# Varying an antibody Fv against the Veg protein

The starting design was a 230-residue antibody Fv directed at the Veg protein from Bacillota. Structures and binding effects here are model predictions, so experiments might show something different.

Target sequence: MLEKNNLAKIRKNVEDCVGKKVILKANKGRKKTTIREGILEEAYPSLFVVRISNQFDSVRRVSYTYSDILTETVEVTICDDQERQTKIS

Starting design: VH: QITLKESGPTLVKPTQTLTLTCTFSGFSPGTILYRDSWIRQPPGKALEWLASISDTGRIRNNPSLKSRLTVTKDTSKNQVVLTMTNMDPVDTATYYCARELYLAALVDFLAIWGQGTLVTVSS VL: DIQMTQSPSSLSTSVGDRVTITCRASQDISDSLAWYQQKPGKAPKLLIYAASTLQSGVASRFSGSGSGTDFTFTISSLQPEDVATYFCQQDLLFPETFGQGTKLEIK

Here is the predicted structure of the unmutated complex.
């Protein structure tokens, strides 16, 4: 069994989604879930970066690994301008 | 209802550049999360993937042909264009375009191909 | 590159027979495997994706199984309209690659 092959598929799909609006649902443990909106900004070999804009044009960057998607530590949902939503898995 | 149609020359001479256009019809405006690909099939041989371009414009080329291939898209015309330089008789094949929905959970199609166009490379 | 090796290269059998075609990947591709049907002079038609999921509108006599490197495509009861070439494709890594095909004929 090679978990690395599932990571390769996830990475390939994340790379194709760079530039899209995303919703991030992260499980922080203790049943806490955070929901953030942002732009999928960059995909690197081992991690990807989401740019989150707060009110008043404040900008924050968060990063996740592709294994975070595989293990459902973060759920990344792609949103388009017509409000269709598709989860990366 | 959804169709892909390849268009371009059917005969080219060795060393010339081939340009093929794929025109997409009948899909919903604003479709996302797709890859458009060019695939060829030499007579009597296996299919060979050439290149892909995603809805976000990310390009991927077959490494064995990378220096010869250019893929572009024109979203306003619903077209994807393949350019292949320095054609040789071994490049004679039927050329297909295809669209794949790579993250769709379950719609009516995940991959649809055009009818193909035979390109002959001959003096 | 991931090589896809398909067996047999041709098969001649009778209407109503069970048909089995195999595809082997040169490395683990998990379930990233599709099966296509191609009739003479026509574009390939997707039958099965993700190794075992039947595409919408495809007859239930078609099925697929396997994961990793070894995959099987089955027609439970061959029909006359199933005369075609069948091939597998891996879509885990670029370049996406195809099996060489199995030509299926009826005796």
């Amino acid at each position: 069994m090679l978990e690395k092959n599932n990571l390769a598929k996830i990475r390939k799909n994340v790379e194709d989604c760079v530039g899209k609006k995303v919703i991030l649902k992260a499980n922080k443990g203790r049943k806490k879930t955070t929901i953030r909106e942002g732009i999928l900004e960059e995909a690197y070999p081992s991690l990807f970066v989401v740019r989150i804009s707060n009110q008043f044009d404040s900008v924050r960057r968060v990063s996740y690994t592709y294994s975070d998607i595989l293990t459902e530590t973060v759920e990344v949902t792609i949103c388009d301008d017509q409000e269709r939503q598709t989860k990366i898995s | 209802q959804i169709t892909l149609k390849e268009s371009g020359p059917t005969l080219v001479k060795p060393t010339q550049t081939l340009t093929l256009t794929c025109t997409f019809s009948g899909f919903s405006p604003g479709t996302i999360l797709y890859r458009d690909s060019w695939i060829r099939q030499p007579p009597g041989k296996a299919l060979e993937w050439l290149a892909s371009i995603s809805d976000t414009g990310r390009i991927r080329n077959n490494p064995s042909l990378k220096s010869r291939l250019t893929v572009t898209k024109d979203t306003s015309k619903n077209q994807v264009v393949l350019t292949m330089t320095n054609m040789d008789p071994v490049d004679t094949a039927t050329y297909y375009c295809a669209r794949e929905l790579y993250l769709a959970a379950l719609v009516d199609f995940l991959a649809i191909w055009g009818q193909g166009t035979l390109v002959t490379v001959s003096s | 590159d991931i090589q896809m090796t398909q067996s047999p290269s041709s098969l001649s059998t009778s209407v109503g027979d069970r048909v089995t075609i195999t595809c082997r990947a040169s490395q683990d591709i998990s379930d990233s495997l599709a099966w296509y049907q191609q009739k003479p002079g026509k574009a390939p038609k997707l039958l099965i994706y993700a190794a075992s999921t039947l595409q919408s509108g495809v007859a239930s006599r078609f099925s697929g199984s396997g994961s990793g490197t070894d995959f099987t495509f089955t027609i439970s009861s061959l029909q006359p309209e199933d005369v075609a070439t069948y091939f597998c494709q891996q879509d885990l890594l670029f370049p996406e690659t195809f099996g060489q095909g199995t030509k299926l004929e009826i005796k």

Residues are numbered sequentially along each chain, not by an antibody scheme.

The Fv sat across a charged helical stretch of the target. Light-chain Asp91 formed a salt bridge with target Lys9, and light-chain Phe94 rested against target Lys12. Farther along, heavy-chain Arg35 and Arg60 met the acidic patch of target Glu15 and Asp16, while heavy-chain Asp55 paired with target Lys20. Heavy-chain Leu33 reached target Ile78 and Thr86 on the strands.

Each design was compared with the parent sequence, meaning the best one up to that point.

## 1. Light-chain position 96

The design with tyrosine in place of light-chain Glu96 was predicted to bind far more tightly than the parent sequence. In CDR-L3, the glutamate had only grazed target Lys12 despite their opposite charges, whereas tyrosine hydrogen-bonded to it. The longer side chain probably placed its hydroxyl where the carboxylate could not reach.

Elsewhere, heavy-chain Ile32 gained packing around target Ile78 and Arg84, while heavy-chain Tyr102 and Leu103 lost some contact. The change was carried forward.

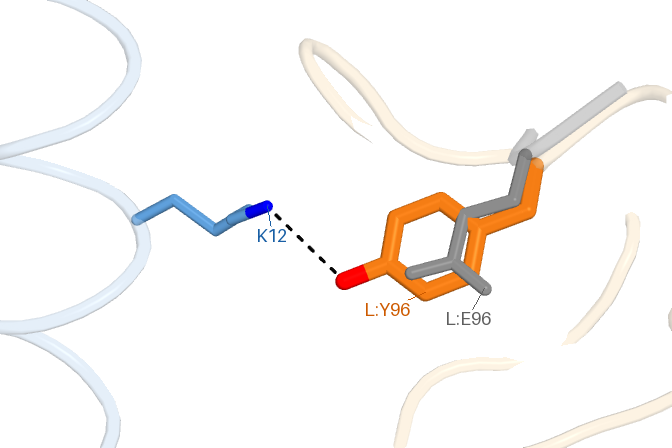
Tyrosine (orange) in place of light-chain Glu96 (gray), with target Lys12 (blue). Here and below, any dashes link polar atoms that lie close in one sampled model; a bond that most other predictions lack is treated as absent in the text.

## 2. Heavy-chain positions 56, 60 and 105

Tyrosine in place of heavy-chain Thr56, asparagine in place of Arg60 and histidine in place of Ala105 made the modelled binding far weaker. No reliable pose emerged, leaving only the old contacts as clues.

In CDR-H2, Thr56 had hydrogen-bonded to the backbone of target Asp16, and Arg60 had formed salt bridges with target Glu15 and Asp16. In CDR-H3, Ala105 had nestled against target Ile10 and Ile88. Lost charge and added bulk were both plausible causes.

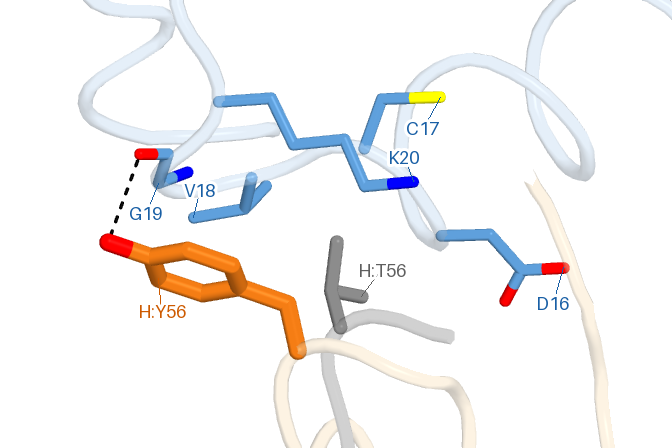
Tyrosine in place of heavy-chain Thr56, with target residues Asp16 through Lys20.

## 3. Heavy-chain position 55

The Fv bearing histidine in place of heavy-chain Asp55 was expected to engage the target less tightly than the parent sequence. The salt bridge to target Lys20 disappeared, and histidine merely brushed target Asp16, Cys17 and Lys20. Heavy-chain Tyr102 also lost its packing against target Cys17. In this background, histidine apparently offered too little in return for the charge pair, and Asp55 stayed.

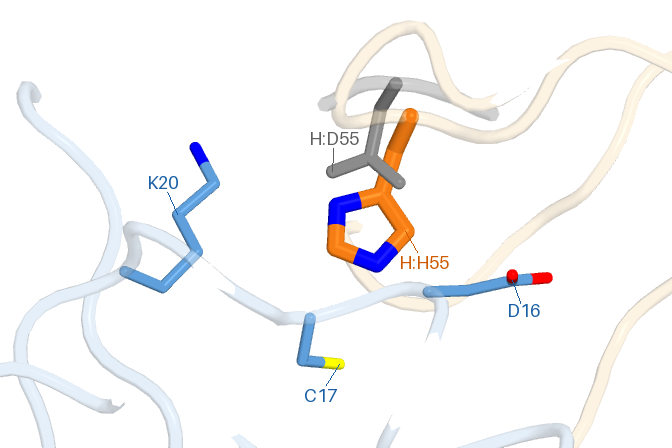
Histidine in place of heavy-chain Asp55, with target Asp16, Cys17 and Lys20.

## 4. Heavy-chain position 102

With isoleucine in place of heavy-chain Tyr102, predicted affinity improved. This CDR-H3 residue still lay against target Asn13 but gave up target Cys17, which heavy-chain Leu33 now contacted. Heavy-chain Asp108 gained a hydrogen bond to target Asn13, and heavy-chain Ile32 shifted from target Ile78 to Cys79.

The smaller side chain may have helped by letting the surrounding loops settle. Ile102 joined the parent sequence.

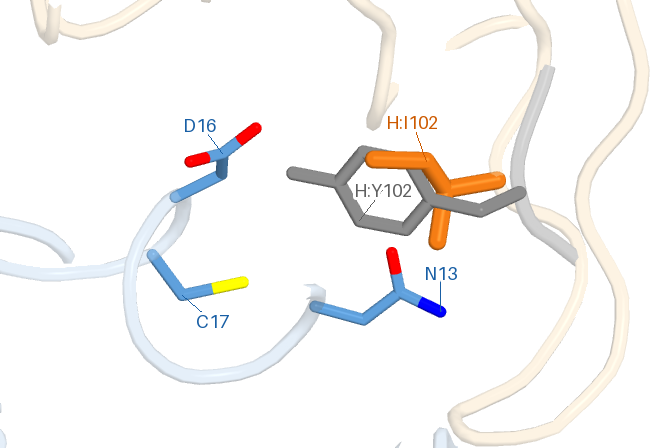
Isoleucine in place of heavy-chain Tyr102, with target Asn13, Asp16 and Cys17.

## 5. Heavy-chain positions 100 and 106, light-chain position 96

Aspartate in place of heavy-chain Glu100, valine in place of heavy-chain Leu106 and serine in place of light-chain Tyr96 had a strongly unfavorable effect on computed binding. The Fv could not be placed with confidence.

Glu100 had scarcely met the target, but Leu106 had covered target Asn6, Lys9 and Ile10, and Tyr96 had hydrogen-bonded to target Lys12. Every replacement was shorter, suggesting lost reach, although no single change could be blamed.

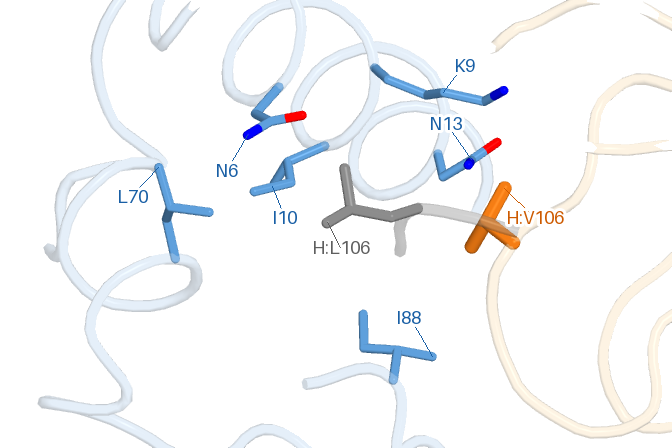
Valine in place of heavy-chain Leu106, laid onto the parent's pose, with target Asn6, Lys9 and Ile10.

## 6. Heavy-chain positions 54, 55 and 104

Alanine in place of heavy-chain Ser54, histidine in place of Asp55 and threonine in place of Ala104 were together predicted to stabilize the complex. Ala54 sat against target Asp16 as serine had, and position 104 remained at the fringe of target Asn13 and Ile88. His55 again gave up the salt bridge to target Lys20, but now packed against target Cys17, as did heavy-chain Thr56. Heavy-chain Leu33 traded target Cys17 and Lys20 for Ile88.

Histidine had hurt in design 3, so either its new surroundings, including heavy-chain Ile102, suited it better or the accompanying changes outweighed its cost. All three were carried forward.

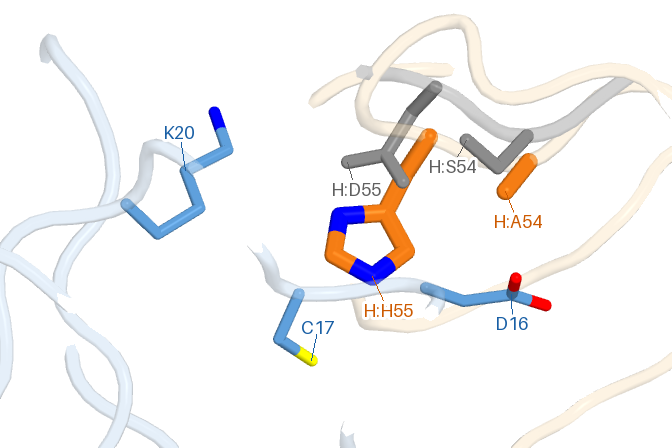
Histidine in place of heavy-chain Asp55 and alanine in place of Ser54, with target Asp16, Cys17 and Lys20.

## 7. Heavy-chain positions 54 and 102, light-chain position 30

The design with tyrosine in place of each of heavy-chain Ala54, heavy-chain Ile102 and light-chain Ser30 was expected to bind far less tightly than the parent sequence. Its pose was uncertain.

Ala54 had lain against target Asp16, and Ser30, in CDR-L1, had touched target Met1 and hydrogen-bonded to Asn5. Large rings may have crowded either site. The design also undid the favorable change at position 102, beside target Asn13.

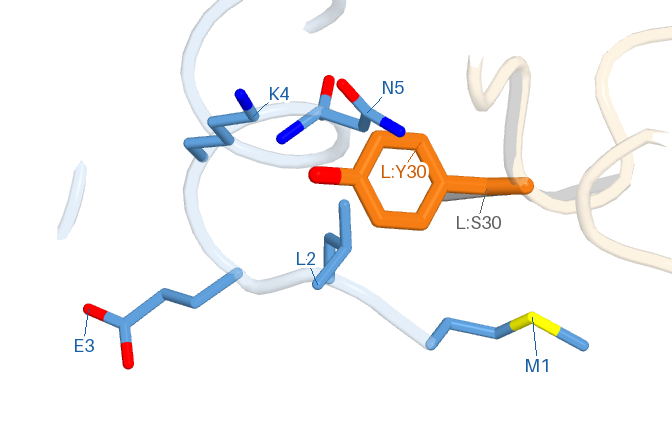
Tyrosine in place of light-chain Ser30, laid onto the parent's pose, with target residues Met1 through Asn5.

## 8. Heavy-chain position 31

Asparagine in place of heavy-chain Thr31 left the Fv holding the target about as well as before, by prediction. The CDR-H1 threonine had only skimmed target Arg84, and asparagine found no lasting partner, so little seemed to be at stake. Heavy-chain Ile32 gained contact with target Thr86 without evident benefit. Thr31 was retained.

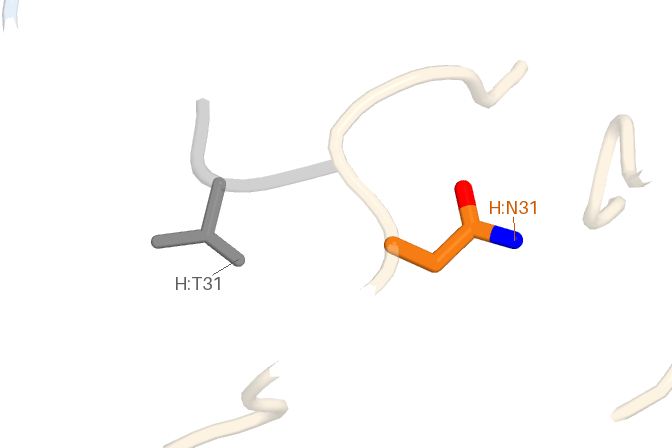
Asparagine in place of heavy-chain Thr31, with the parent laid onto the new pose and no target residue near enough to draw.

## 9. Heavy-chain position 54

The Fv bearing glutamate in place of heavy-chain Ala54 was predicted to engage the target far less tightly than the parent sequence. No dependable pose resulted, but here a single change was responsible. Alanine had fitted against target Asp16, next to Glu15. Glutamate probably forced both bulk and negative charge against that acidic patch.

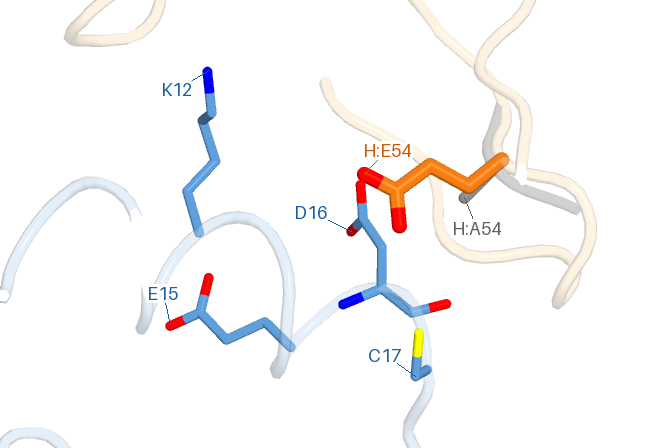
Glutamate in place of heavy-chain Ala54, laid onto the parent's pose, with target Lys12, Glu15, Asp16 and Cys17.

## 10. Heavy-chain position 58

With lysine in place of heavy-chain Arg58, computed affinity was roughly maintained. Lysine lay along target Glu15 and Asp16 as arginine had, though without the salt bridge to Asp16. A long, positive side chain near the patch appeared sufficient. Arg58 stayed in the parent sequence.

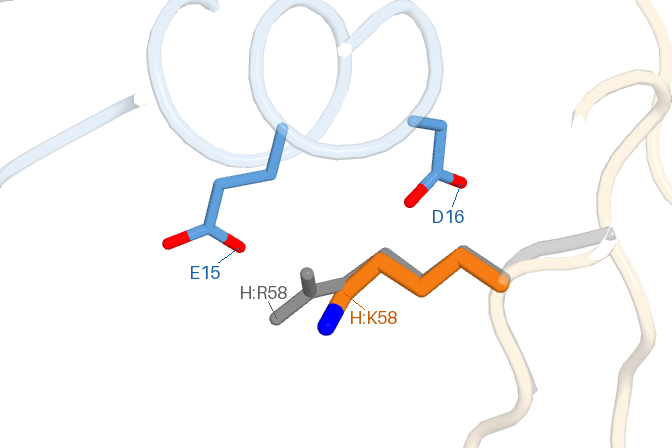
Lysine in place of heavy-chain Arg58, with target Glu15 and Asp16.

## 11. Heavy-chain positions 54 and 58, light-chain position 96

Valine in place of heavy-chain Ala54, glutamate in place of heavy-chain Arg58 and phenylalanine in place of light-chain Tyr96 were highly unfavorable for predicted binding. The complex had no trustworthy arrangement.

Each change carried a possible cost. Valine added branching beside target Asp16, glutamate reversed the charge facing target Glu15 and Asp16, and phenylalanine lacked the hydroxyl for bonding to target Lys12. Their effects could not be separated.

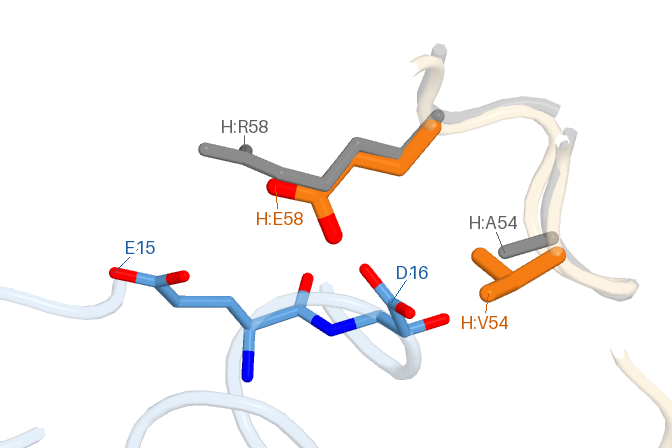
Glutamate in place of heavy-chain Arg58 and valine in place of Ala54, laid onto the parent's pose, with target Glu15 and Asp16.

## 12. Heavy-chain position 31

Lysine in place of heavy-chain Thr31 left the modelled stability of the complex essentially unchanged. Like threonine, lysine made only glancing contact with target Arg84, consistent with a peripheral position. New packing by heavy-chain Ile32 and light-chain Asp28 brought no clear advantage, and the change was not kept.

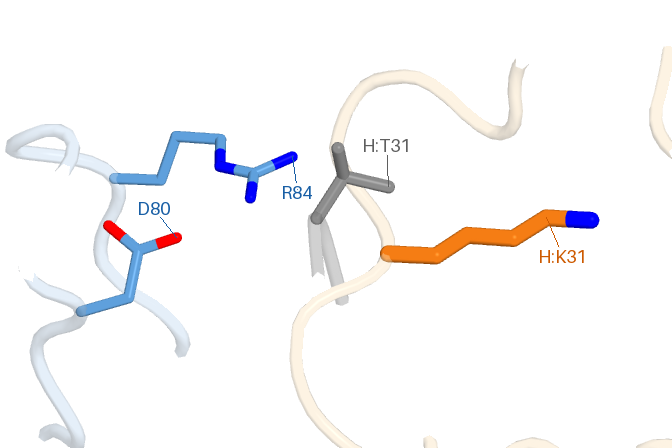
Lysine in place of heavy-chain Thr31, with target Asp80 and Arg84.

## 13. Heavy-chain positions 31, 33 and 55

The design with valine in place of heavy-chain Thr31, tyrosine in place of Leu33 and aspartate in place of His55 was predicted to bind far more weakly than the parent sequence. Val31 made no consistent contact, and Asp55 exchanged packing against target Cys17 for the old salt bridge to Lys20.

Tyr33 kept target Ile88 but left Ile78 and Thr86 for Asp16, Cys17 and a hydrogen bond to the Asn13 backbone. Meanwhile, heavy-chain Arg35, Ala105 and Asp108 lost interactions with target Lys12, Ile88 and Asn13, respectively. The ring may have unsettled the center of the interface, though it was not tested alone.

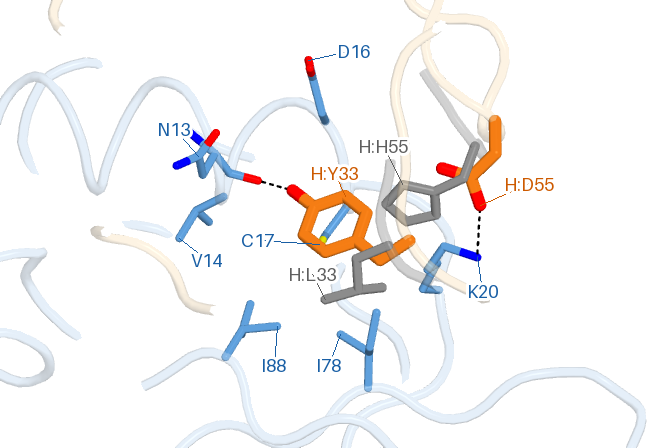
Tyrosine in place of heavy-chain Leu33 and aspartate in place of His55, with target Asn13, Asp16, Cys17, Lys20, Ile78 and Ile88.

## 14. Heavy-chain position 33

Methionine in place of heavy-chain Leu33 left the predicted grip on the target much as before. It preserved the contacts with target Ile78, Thr86 and Ile88 and added Cys17. A flexible hydrophobic side chain seemed to suit this largely nonpolar surface about as well as leucine, which was retained.

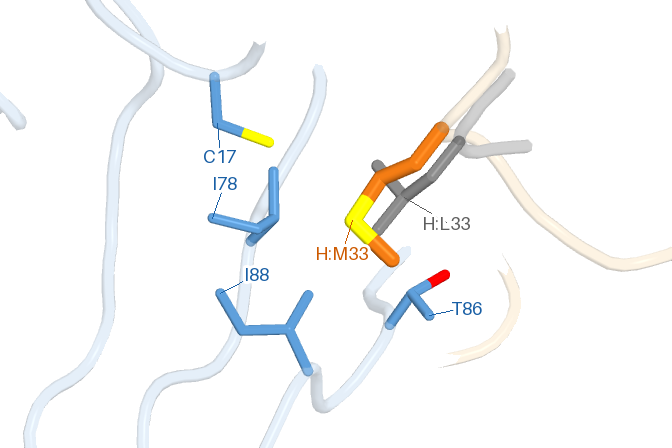
Methionine in place of heavy-chain Leu33, with target Cys17, Ile78, Thr86 and Ile88.

## 15. Heavy-chain positions 104 and 105, light-chain position 30

The Fv bearing alanine in place of heavy-chain Thr104, serine in place of heavy-chain Ala105 and glycine in place of light-chain Ser30 was expected to engage the target less tightly than the parent sequence. Position 104 stayed marginal, while Ser105 kept alanine's contacts and added a hydrogen bond to the backbone of target Ile88.

Gly30, however, lost the packing against target Met1 and the hydrogen bond to Asn5. Heavy-chain Leu33 also released target Ile88, and heavy-chain Asp108 lost its bond to target Asn13. These losses may have outweighed the gain.

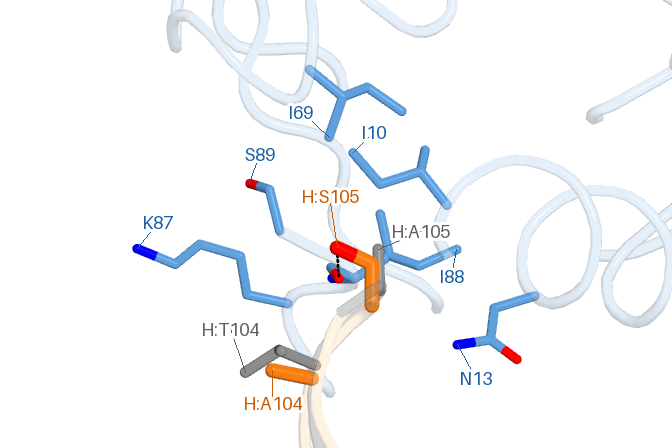
Serine in place of heavy-chain Ala105 and alanine in place of Thr104, with target Ile10, Asn13, Lys87, Ile88 and Ser89.

## The best design

Design 6 ranked highest and was predicted to bind far better than the start. It carried light-chain Tyr96 and heavy-chain Ala54, His55, Ile102 and Thr104.

Final sequence: VH: QITLKESGPTLVKPTQTLTLTCTFSGFSPGTILYRDSWIRQPPGKALEWLASIAHTGRIRNNPSLKSRLTVTKDTSKNQVVLTMTNMDPVDTATYYCARELILTALVDFLAIWGQGTLVTVSS VL: DIQMTQSPSSLSTSVGDRVTITCRASQDISDSLAWYQQKPGKAPKLLIYAASTLQSGVASRFSGSGSGTDFTFTISSLQPEDVATYFCQQDLLFPYTFGQGTKLEIK

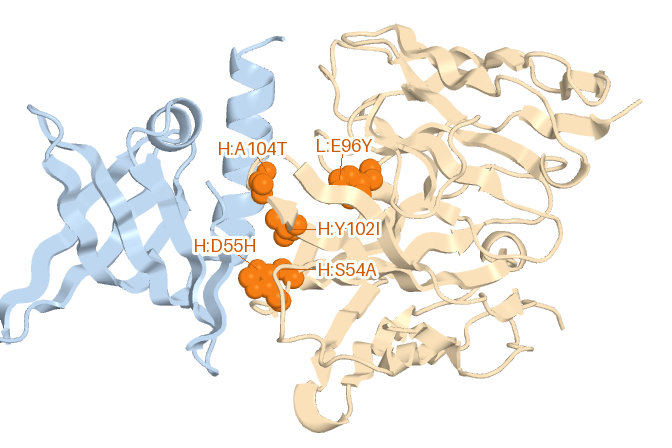
The whole final complex, with the target pale blue, the Fv pale orange and side chains that differ from the start as orange spheres.

## What this target wants from a binder

Along the target helix, the predictions favored well-placed polar partners. Light-chain Asp28 and Ser30 held target Asn5, and light-chain Ser32 and Asp91 met target Lys9. Light-chain Tyr96 and heavy-chain Asp108 engaged target Lys12, with the tyrosine giving the largest predicted gain. Target Glu15 and Asp16 were matched by positive side chains at heavy-chain positions 35, 58 and 60, beside a small, neutral residue at 54.

For heavy-chain packing, the predictions favored leucine or methionine at 33 and isoleucine over tyrosine at 102, with Ala105 and Leu106 against target Ile10. Heavy-chain His55 was favored only in combination, and position 31 tolerated asparagine or lysine.

The clearest thing to avoid was glutamate at heavy-chain position 54. Combined changes also cautioned, less conclusively, against large rings at heavy-chain positions 33, 54, 56 and 105, removing positive charge opposite the acidic patch, and replacing the hydrogen-bonding light-chain Ser30 or Tyr96.